# Nanobody design against a y4mF family transcriptional regulator

The starting design is a 113-residue nanobody (VHH) that finds no well-defined position on its target, a y4mF family transcriptional regulator from Bacillaceae. All structures and binding effects here are computed estimates that experiments would have to confirm.

Target sequence: MNNDGRKHELVNQAIEDFGGLLQDYRRKYFLTLEDMASLVGCSASYIHRIEHGKRNPEIDFRIKVLTMGMNWSTERVYLFLEEVIYREQKRKAE

Starting nanobody: QVQLQESGGGLVQPGGSLRLSCAASGTTISNKFLGWYRQAPGKERELVASINIGDRTNYAESVEGRFTISRDNVKNTLYLQMNSLKPEDTAMYYCRDLGSPSWGQGTQVTVSS

Backbone model:
């Protein structure tokens, strides 16, 4: 019961459709590609590629985007990391 | 219901300093994702500084090393300390809660000799 349905849904999206999560957030809060790039410390072109599925960033860069660009709390980052680890362990056990 | 009020703008000579304030009402600013934008005449608004829930800051290249964003949770106020001002910094400055669509009215900064 510690999982808020909203928290679980966002964590799953951060794994399954990171580009969509990023684009949805950016548009919801009226942030341009340039705004997000400035927040994260990368190029607007790189943000664009991530959003369109042309780049699949590694977990460390996803954490940077989530915390610096999307204001995720430490708690939500822990939930994200736990889910990443769980899926990897489950994949290995099959 | 969050209301943001900018102040501290004015006329200053090149090389001078100003501190902008953004007083918040209707909420506390602790744990908020906040930023300062500016808009020069005929230009698009640009994000120049931000501060996240963990107090990590980020700056546009054009202002890095000269501007400092900070918050004072006691006064419920966000600040932008602007040093070594240049004519290119002339703009209307806005504070914003980056986690909502709320905007302030802006405060004018004019840097001229």
């Amino acid at each position: 019961m510690n999982n808020d349905g909203r928290k679980h849904e966002l964590v799953n999206q951060a794994i399954e459709d990171f580009g969509g999560l990023l684009q949805d957030y950016r548009r919801k809060y009226f942030l341009t590609l340039e705004d997000m790039a400035s927040l994260v410390g990368c190029s607007a072109s790189y943000i664009h590629r991530i959003e369109h599925g042309k780049r699949n960033p590694e977990i460390d860069f996803r954490i940077k985007v989530l915390t610096m660009g999307m204001n995720w709390s430490t708690e939500r980052v822990y939930l994200f990391l736990e889910e990443v680890i769980y899926r990897e362990q489950k994949r290995k056990a099959e | 219901q969050v209301q943001l009020q900018e102040s501290g703008g004015g006329l200053v000579q090149p090389g001078g300093s100003l501190r902008l304030s953004c007083a918040a009402s209707g909420t506390t600013i602790s744990n908020k994702f906040l930023g300062w934008y500016r808009q020069a005449p005929g230009k698009e608004r640009e994000l120049v500084a931000s501060i996240n829930i963990g107090d990590r800051t980020n700056y546009a290249e054009s202002v890095e090393g000269r501007f400092t964003i900070s918050r004072d949770n006691v006064k419920n106020t966000l600040y932008l300390q602007m040093n070594s001002l240049k004519p290119e910094d002339t703009a209307m400055y806005y504070c914003r809660d980056l986690g909502s669509p709320s905007w302030g009215q802006g405060t004018q900064v004019t840097v001229s000799s």

Residues are numbered sequentially along each chain, not by an antibody numbering scheme. Every mutation is in the binder and is made on the running best, which at first is the starting design.

Step 1. R56L replaces an arginine in CDR2 that has no assignable contacts, since the starting placement is uncertain. The predicted verdict is improved binding. The nanobody now has a defined pose, with L56 resting against target M68. A compact hydrophobic side chain probably suits this methionine better than a long, charged one. R56L is carried forward.

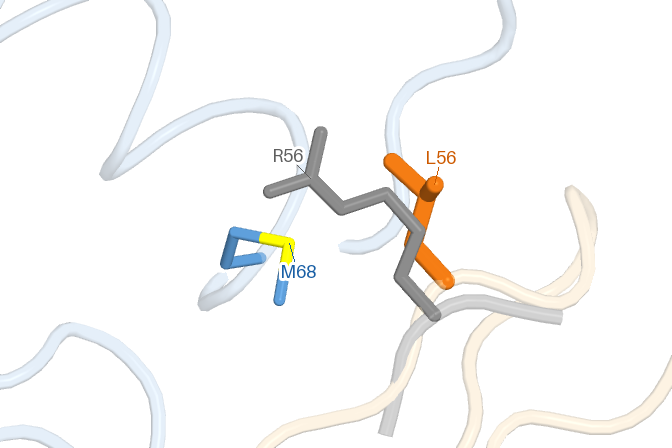
R56L beside target M68, with the old side chain in gray, the new one in orange and target residues in blue. Each close-up shows one of several predicted models, with close polar atoms joined by dashes; some don't hold up in repeat predictions, and the text doesn't count them.

Step 2. S50F puts an aromatic ring at a CDR2 position where serine only grazes target L39. The variant shows a predicted loss of affinity. F50 reaches target Y29, L31 and L39, but the binder shifts. Its F33 leaves target G69, its L47 leaves target S38, and its N52 loses a hydrogen bond to the backbone of target T67. The ring seems too large to fit without displacing its neighbors, and S50 stays.

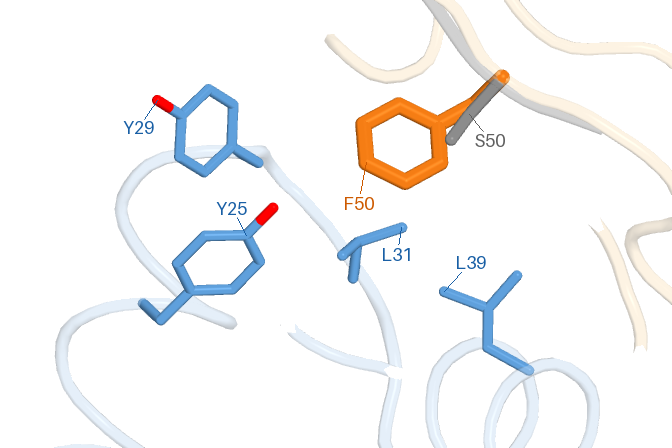
S50F with target Y25, Y29, L31 and L39, the old binder superposed on the new pose.

Step 3. F33Y adds a hydroxyl to the CDR1 phenylalanine that lies against target L39, G69 and N71. Once it is introduced, the nanobody is predicted to become a much weaker binder. No reliable pose remains. The ring may sit too snugly to accept an extra polar group, so F33 is retained.

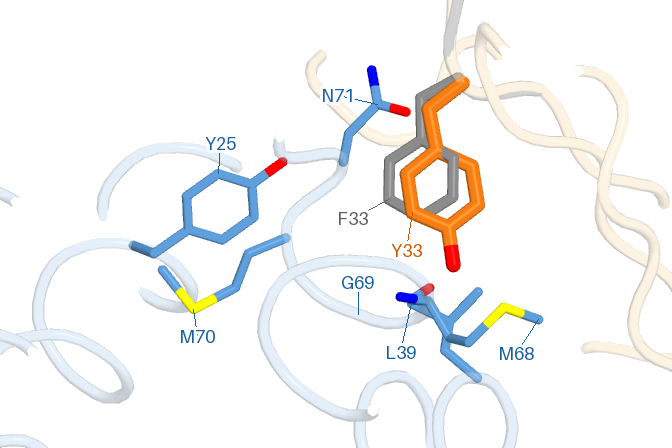
F33Y near target L39, G69 and N71, with the variant overlaid on the earlier design's pose.

Step 4. N52Y exchanges a CDR2 asparagine, hydrogen-bonded to the backbone of target T67, for tyrosine. Compared with the running best, the variant shows a large loss of modelled affinity. Its placement becomes uncertain. A bulky ring probably cannot reproduce the bond that a short amide makes so close to the target's main chain. The mutation is dropped.

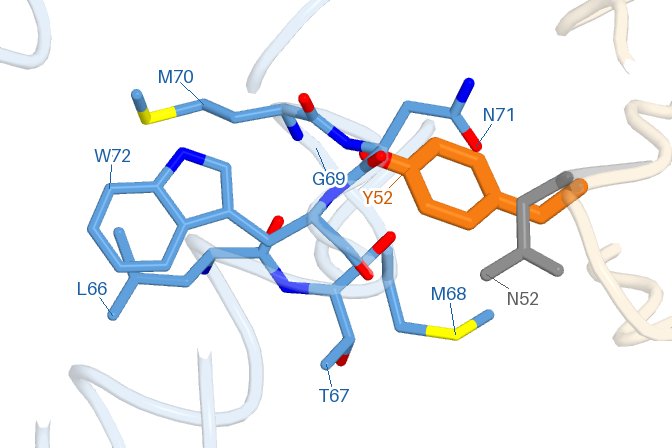
N52Y next to target T67, M68 and W72, with the variant overlaid on the earlier design's pose.

Step 5. F33S swaps the ring that contacts target L39, G69 and N71 for a small polar side chain. The computed verdict is a large loss. The binder no longer settles in one place, presumably because serine covers little of the surface that phenylalanine buries. With the tyrosine result, this suggests that both the size and the nonpolar character of F33 matter, and it stays.

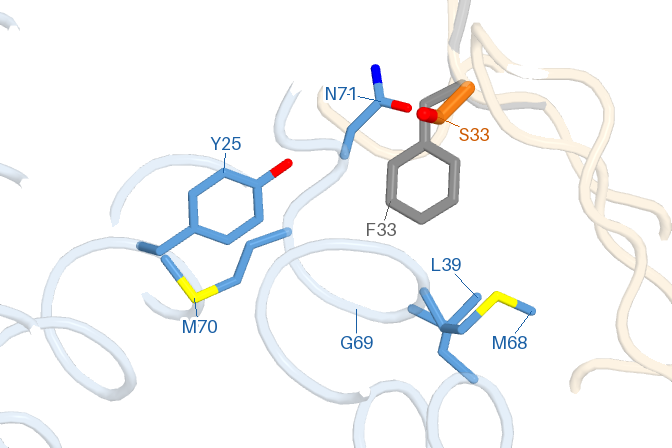
F33S near target L39, G69 and N71, with the variant superposed on the earlier design's pose.

Step 6. L98I moves the branch point of a CDR3 side chain that only brushes target Y29, L31 and L39. The predicted verdict is greatly improved binding. I98 packs against target L39, and contacts appear elsewhere: binder F33 with target M68, binder I53 with target S73, and binder L56 with target T67. In the framework, Y37 gives up its hydrogen bond and packing with target D35, and L47 its backbone hydrogen bond to target S38. Isoleucine's shape may let CDR1 and CDR2 seat more closely, at some expense to the framework. L98I joins the running best.

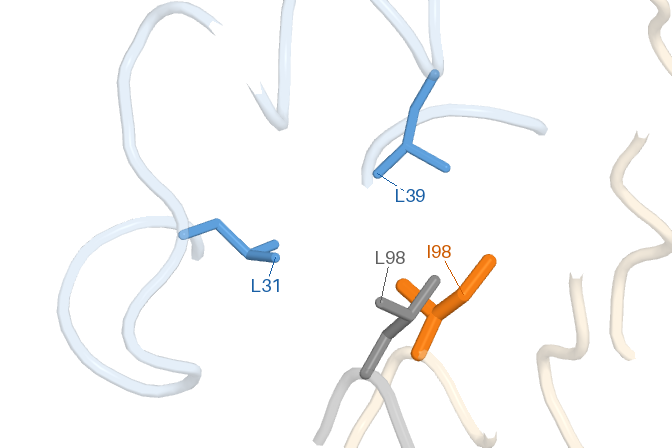
L98I alongside target L31 and L39.

Step 7. G54Q adds a side chain at a CDR2 glycine that has no consistent contact with the target. The variant gives a large predicted drop in affinity. Q54 hydrogen-bonds to target T74 and the backbone of target W72, but binder I53 comes away from target S73 and binder L56 from target T67. The new bonds apparently do not repay the lost packing, and the loop may also depend on glycine's backbone freedom. G54 is kept.

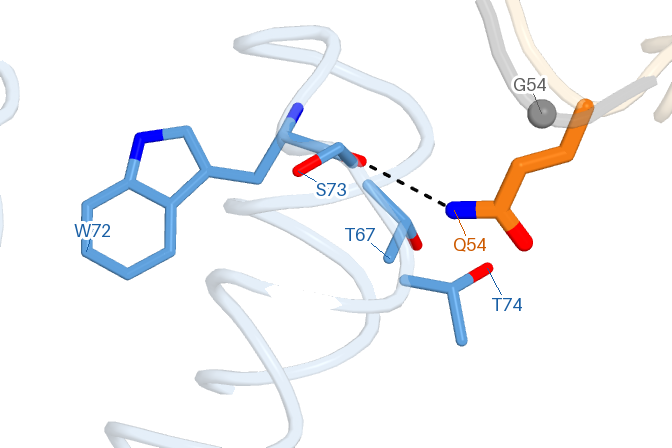
G54Q with target T67, W72, S73 and T74.

Step 8. S50D places a negative charge where serine now lightly touches target L39 and M68. With aspartate in place, the nanobody is expected to bind far more weakly. It has no dependable pose. Burying a carboxylate beside leucine and methionine would strip it of water without offering a counter-charge, which is the likely cost. The running best is unchanged.

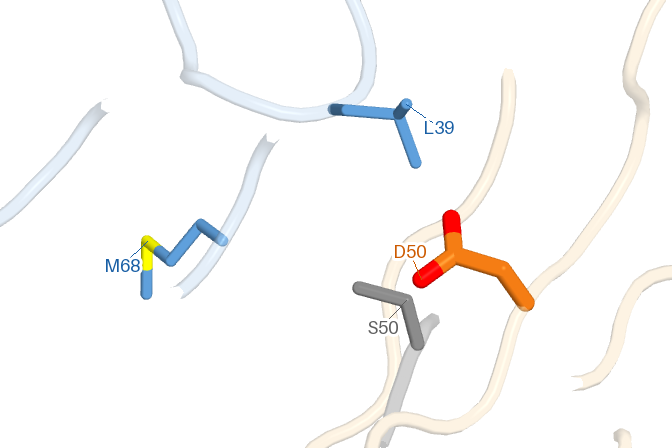
S50D beside target L39 and M68.

Step 9. N58D turns an amide into an acid at a CDR2 position that hydrogen-bonds to the backbone of target L39 and lies against target M68. Relative to the running best, predicted affinity falls sharply. The variant cannot be placed with confidence. Aspartate has nearly the same shape as asparagine but cannot donate a side-chain hydrogen bond, so it would probably repel a backbone carbonyl that the amide can bind. N58 stays.

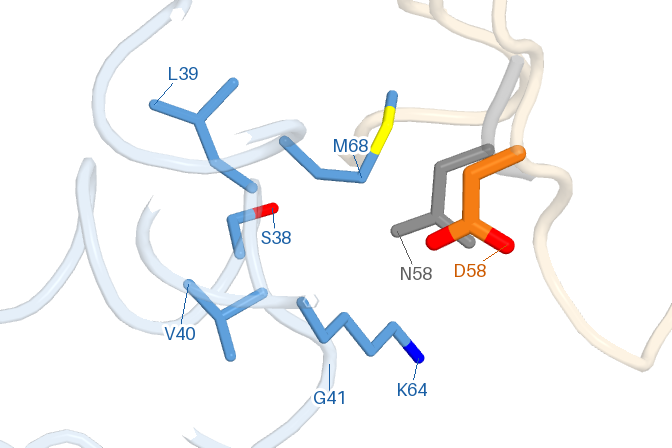
N58D with nearby target residues, including L39, V40, K64 and M68.

Step 10. N52S shortens the asparagine that bonds to the backbone of target T67 and now also packs against target M68. The modelled result is a large loss. The binder's position becomes undefined. Serine can form hydrogen bonds, but probably lacks the reach to make this one, so small size and polarity alone do not seem sufficient. The mutation is discarded.

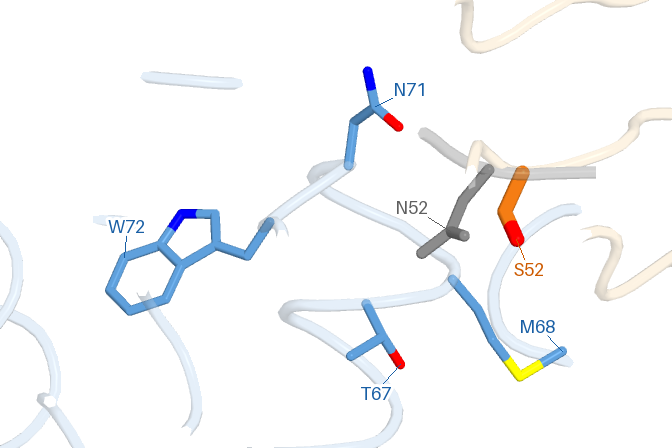
N52S among target T67, M68, N71 and W72.

Step 11. N52L gives the same position, with its bond to target T67 and contact with target M68, a nonpolar side chain of similar outline. The predicted verdict is greatly reduced binding. No settled pose emerges. Leucine could in principle pack against methionine, but its side chain cannot hydrogen-bond, which points to the amide as the important feature. N52 remains.

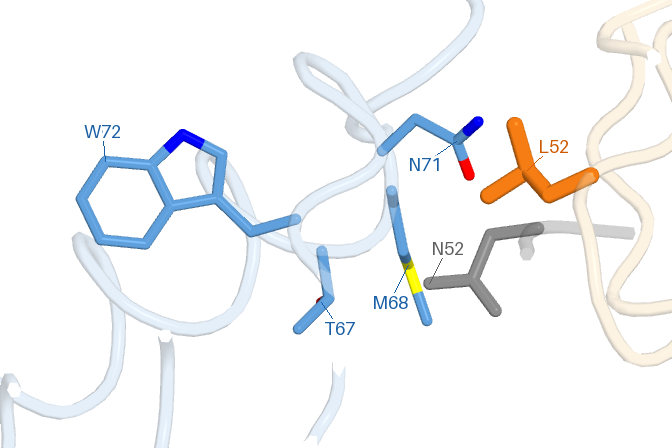
N52L among target T67, M68, N71 and W72.

Step 12. I98T replaces the CDR3 isoleucine that rests on target L39 with threonine. For this variant, the prediction is a steep loss of affinity. The model no longer places the binder reliably. Threonine keeps isoleucine's branching but is smaller and carries a hydroxyl. Taken with the leucine comparison, this suggests that the site needs both the shape and the hydrophobic bulk of I98, which is retained.

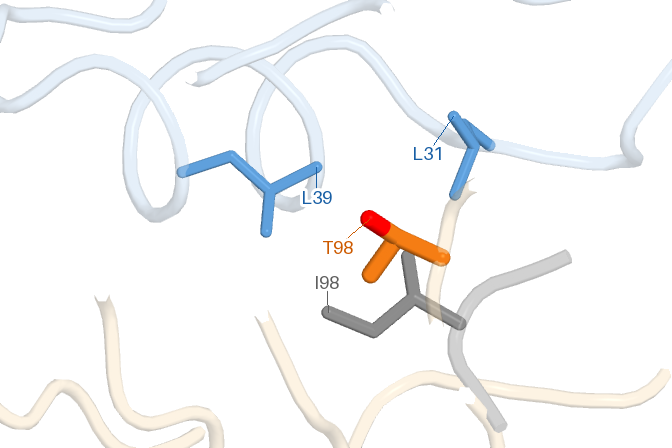
I98T alongside target L31 and L39.

Step 13. G99E adds an acidic side chain at a CDR3 glycine that makes only glancing contact with target Y29. Once it is introduced, the nanobody becomes a tighter binder in the model. E99 hydrogen-bonds to target Y25 and packs against both Y25 and Y29, with no contacts lost elsewhere. Glutamate likely suits these tyrosines because its carboxylate can accept a bond from a hydroxyl while its methylene groups lie along the rings. G99E is carried forward.

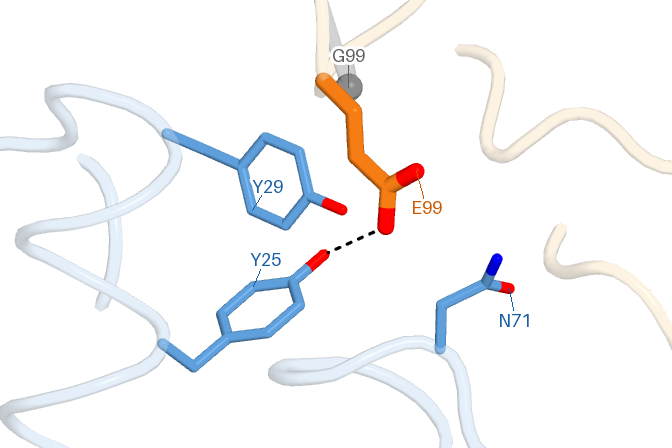
G99E with target Y25, Y29 and N71.

Step 14. F33Q substitutes a flexible amide for the ring that now contacts target L39, M68, G69 and N71. Against the running best, the variant shows a loss of predicted affinity. Q33 hydrogen-bonds to the backbone of target M68 and still touches target N71, and the backbone of binder N31 gains a bond to N71. However, the packing of position 33 against L39 and G69 is gone. Binder N52 also loses a bond to the backbone of target W72, and binder N58 leaves target M68. Polar contacts seem to make up only partly for the ring, so F33 stays.

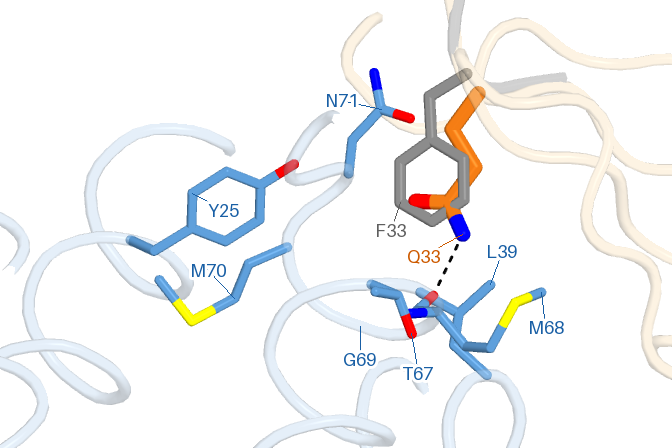
F33Q with surrounding target residues, including L39, M68, G69 and N71.

Step 15. N52I puts a branched hydrophobic residue in place of the asparagine, which in the running best bonds to the backbones of target T67 and W72 and packs against target M68. The computed outcome is a large loss. The pose becomes uncertain. Like leucine, isoleucine would presumably leave the target's backbone groups covered but without a partner. It is not kept.

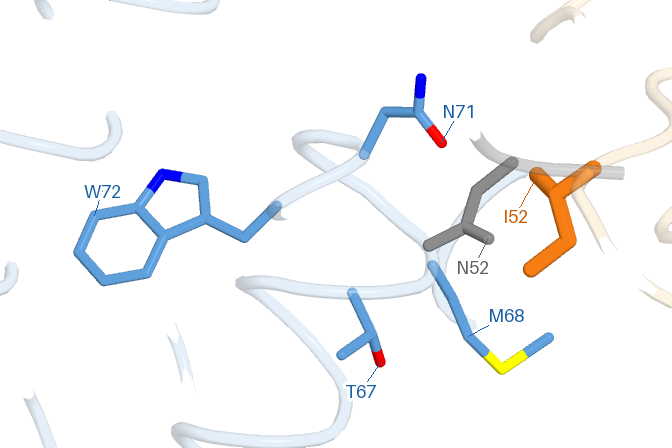
N52I among target T67, M68, N71 and W72.

Step 16. N52Y is tried again, now with I98 and E99 present and with the asparagine contacting target T67, M68 and W72. The predicted verdict is much reduced binding. Again there is no trustworthy pose. The gains in CDR3 do not rescue the tyrosine, consistent with a local need for asparagine's size and bonding geometry. N52 is retained.

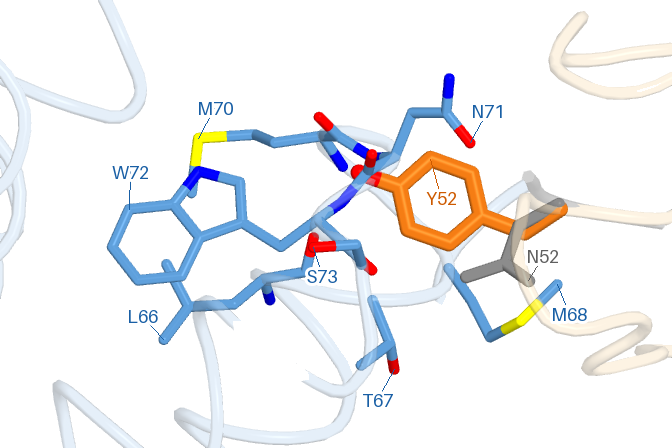
N52Y near target T67, M68 and W72, with the variant overlaid on the earlier design's pose.

Step 17. S50V introduces a small hydrophobic side chain where serine skims target L39 and M68. The variant is predicted to have about the same affinity as the running best. V50 packs against target L39, and binder N58 gains a hydrogen bond to the backbone of target V40. These contacts do not explain the absence of a gain. The position appears to tolerate small, uncharged residues, and the running best keeps S50.

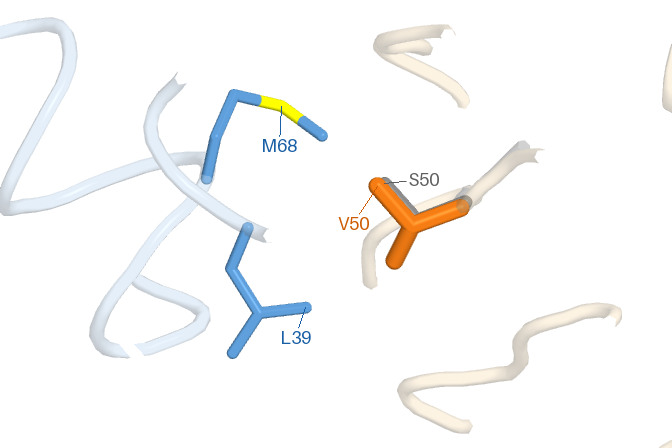
S50V beside target L39 and M68.

The best design overall is the one from step 13, carrying R56L+L98I+G99E. It has a confidently modelled interface and is predicted to bind far better than the starting design.

Final nanobody: QVQLQESGGGLVQPGGSLRLSCAASGTTISNKFLGWYRQAPGKERELVASINIGDLTNYAESVEGRFTISRDNVKNTLYLQMNSLKPEDTAMYYCRDIESPSWGQGTQVTVSS

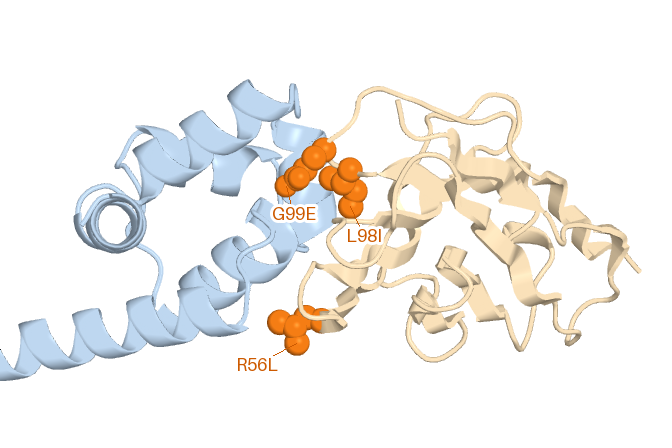
The whole final complex, with the target in pale blue, the binder in pale orange and the side chains that differ from the start as orange spheres.

The predictions favor a binder that covers the hydrophobic surface around target L39 and M68 while hydrogen-bonding to the nearby backbone. The packing calls for phenylalanine at binder position 33, against target L39, M68, G69 and N71, and isoleucine at 98, against L39. Leucine is preferred to arginine at 56 and ends up on target T67. Binder L47 against target S38 and L39, and binder I53 against target N71 and S73, also contribute contacts, though neither is varied here.

The favored polar residues are asparagine at binder position 52 for the backbone of target T67 and W72, asparagine at 58 for the backbone of target L39, and glutamate at 99 for target Y25 and Y29. Position 54 does better as glycine than as glutamine, and position 50 is best kept small and uncharged.

The predictions argue against acids at 50 or 58, an aromatic ring at 50, polar replacements at 33 or 98, and every substitute tried at 52. On this target, a new contact appears most useful when it leaves the packing and backbone bonds of CDR1 and CDR2 intact.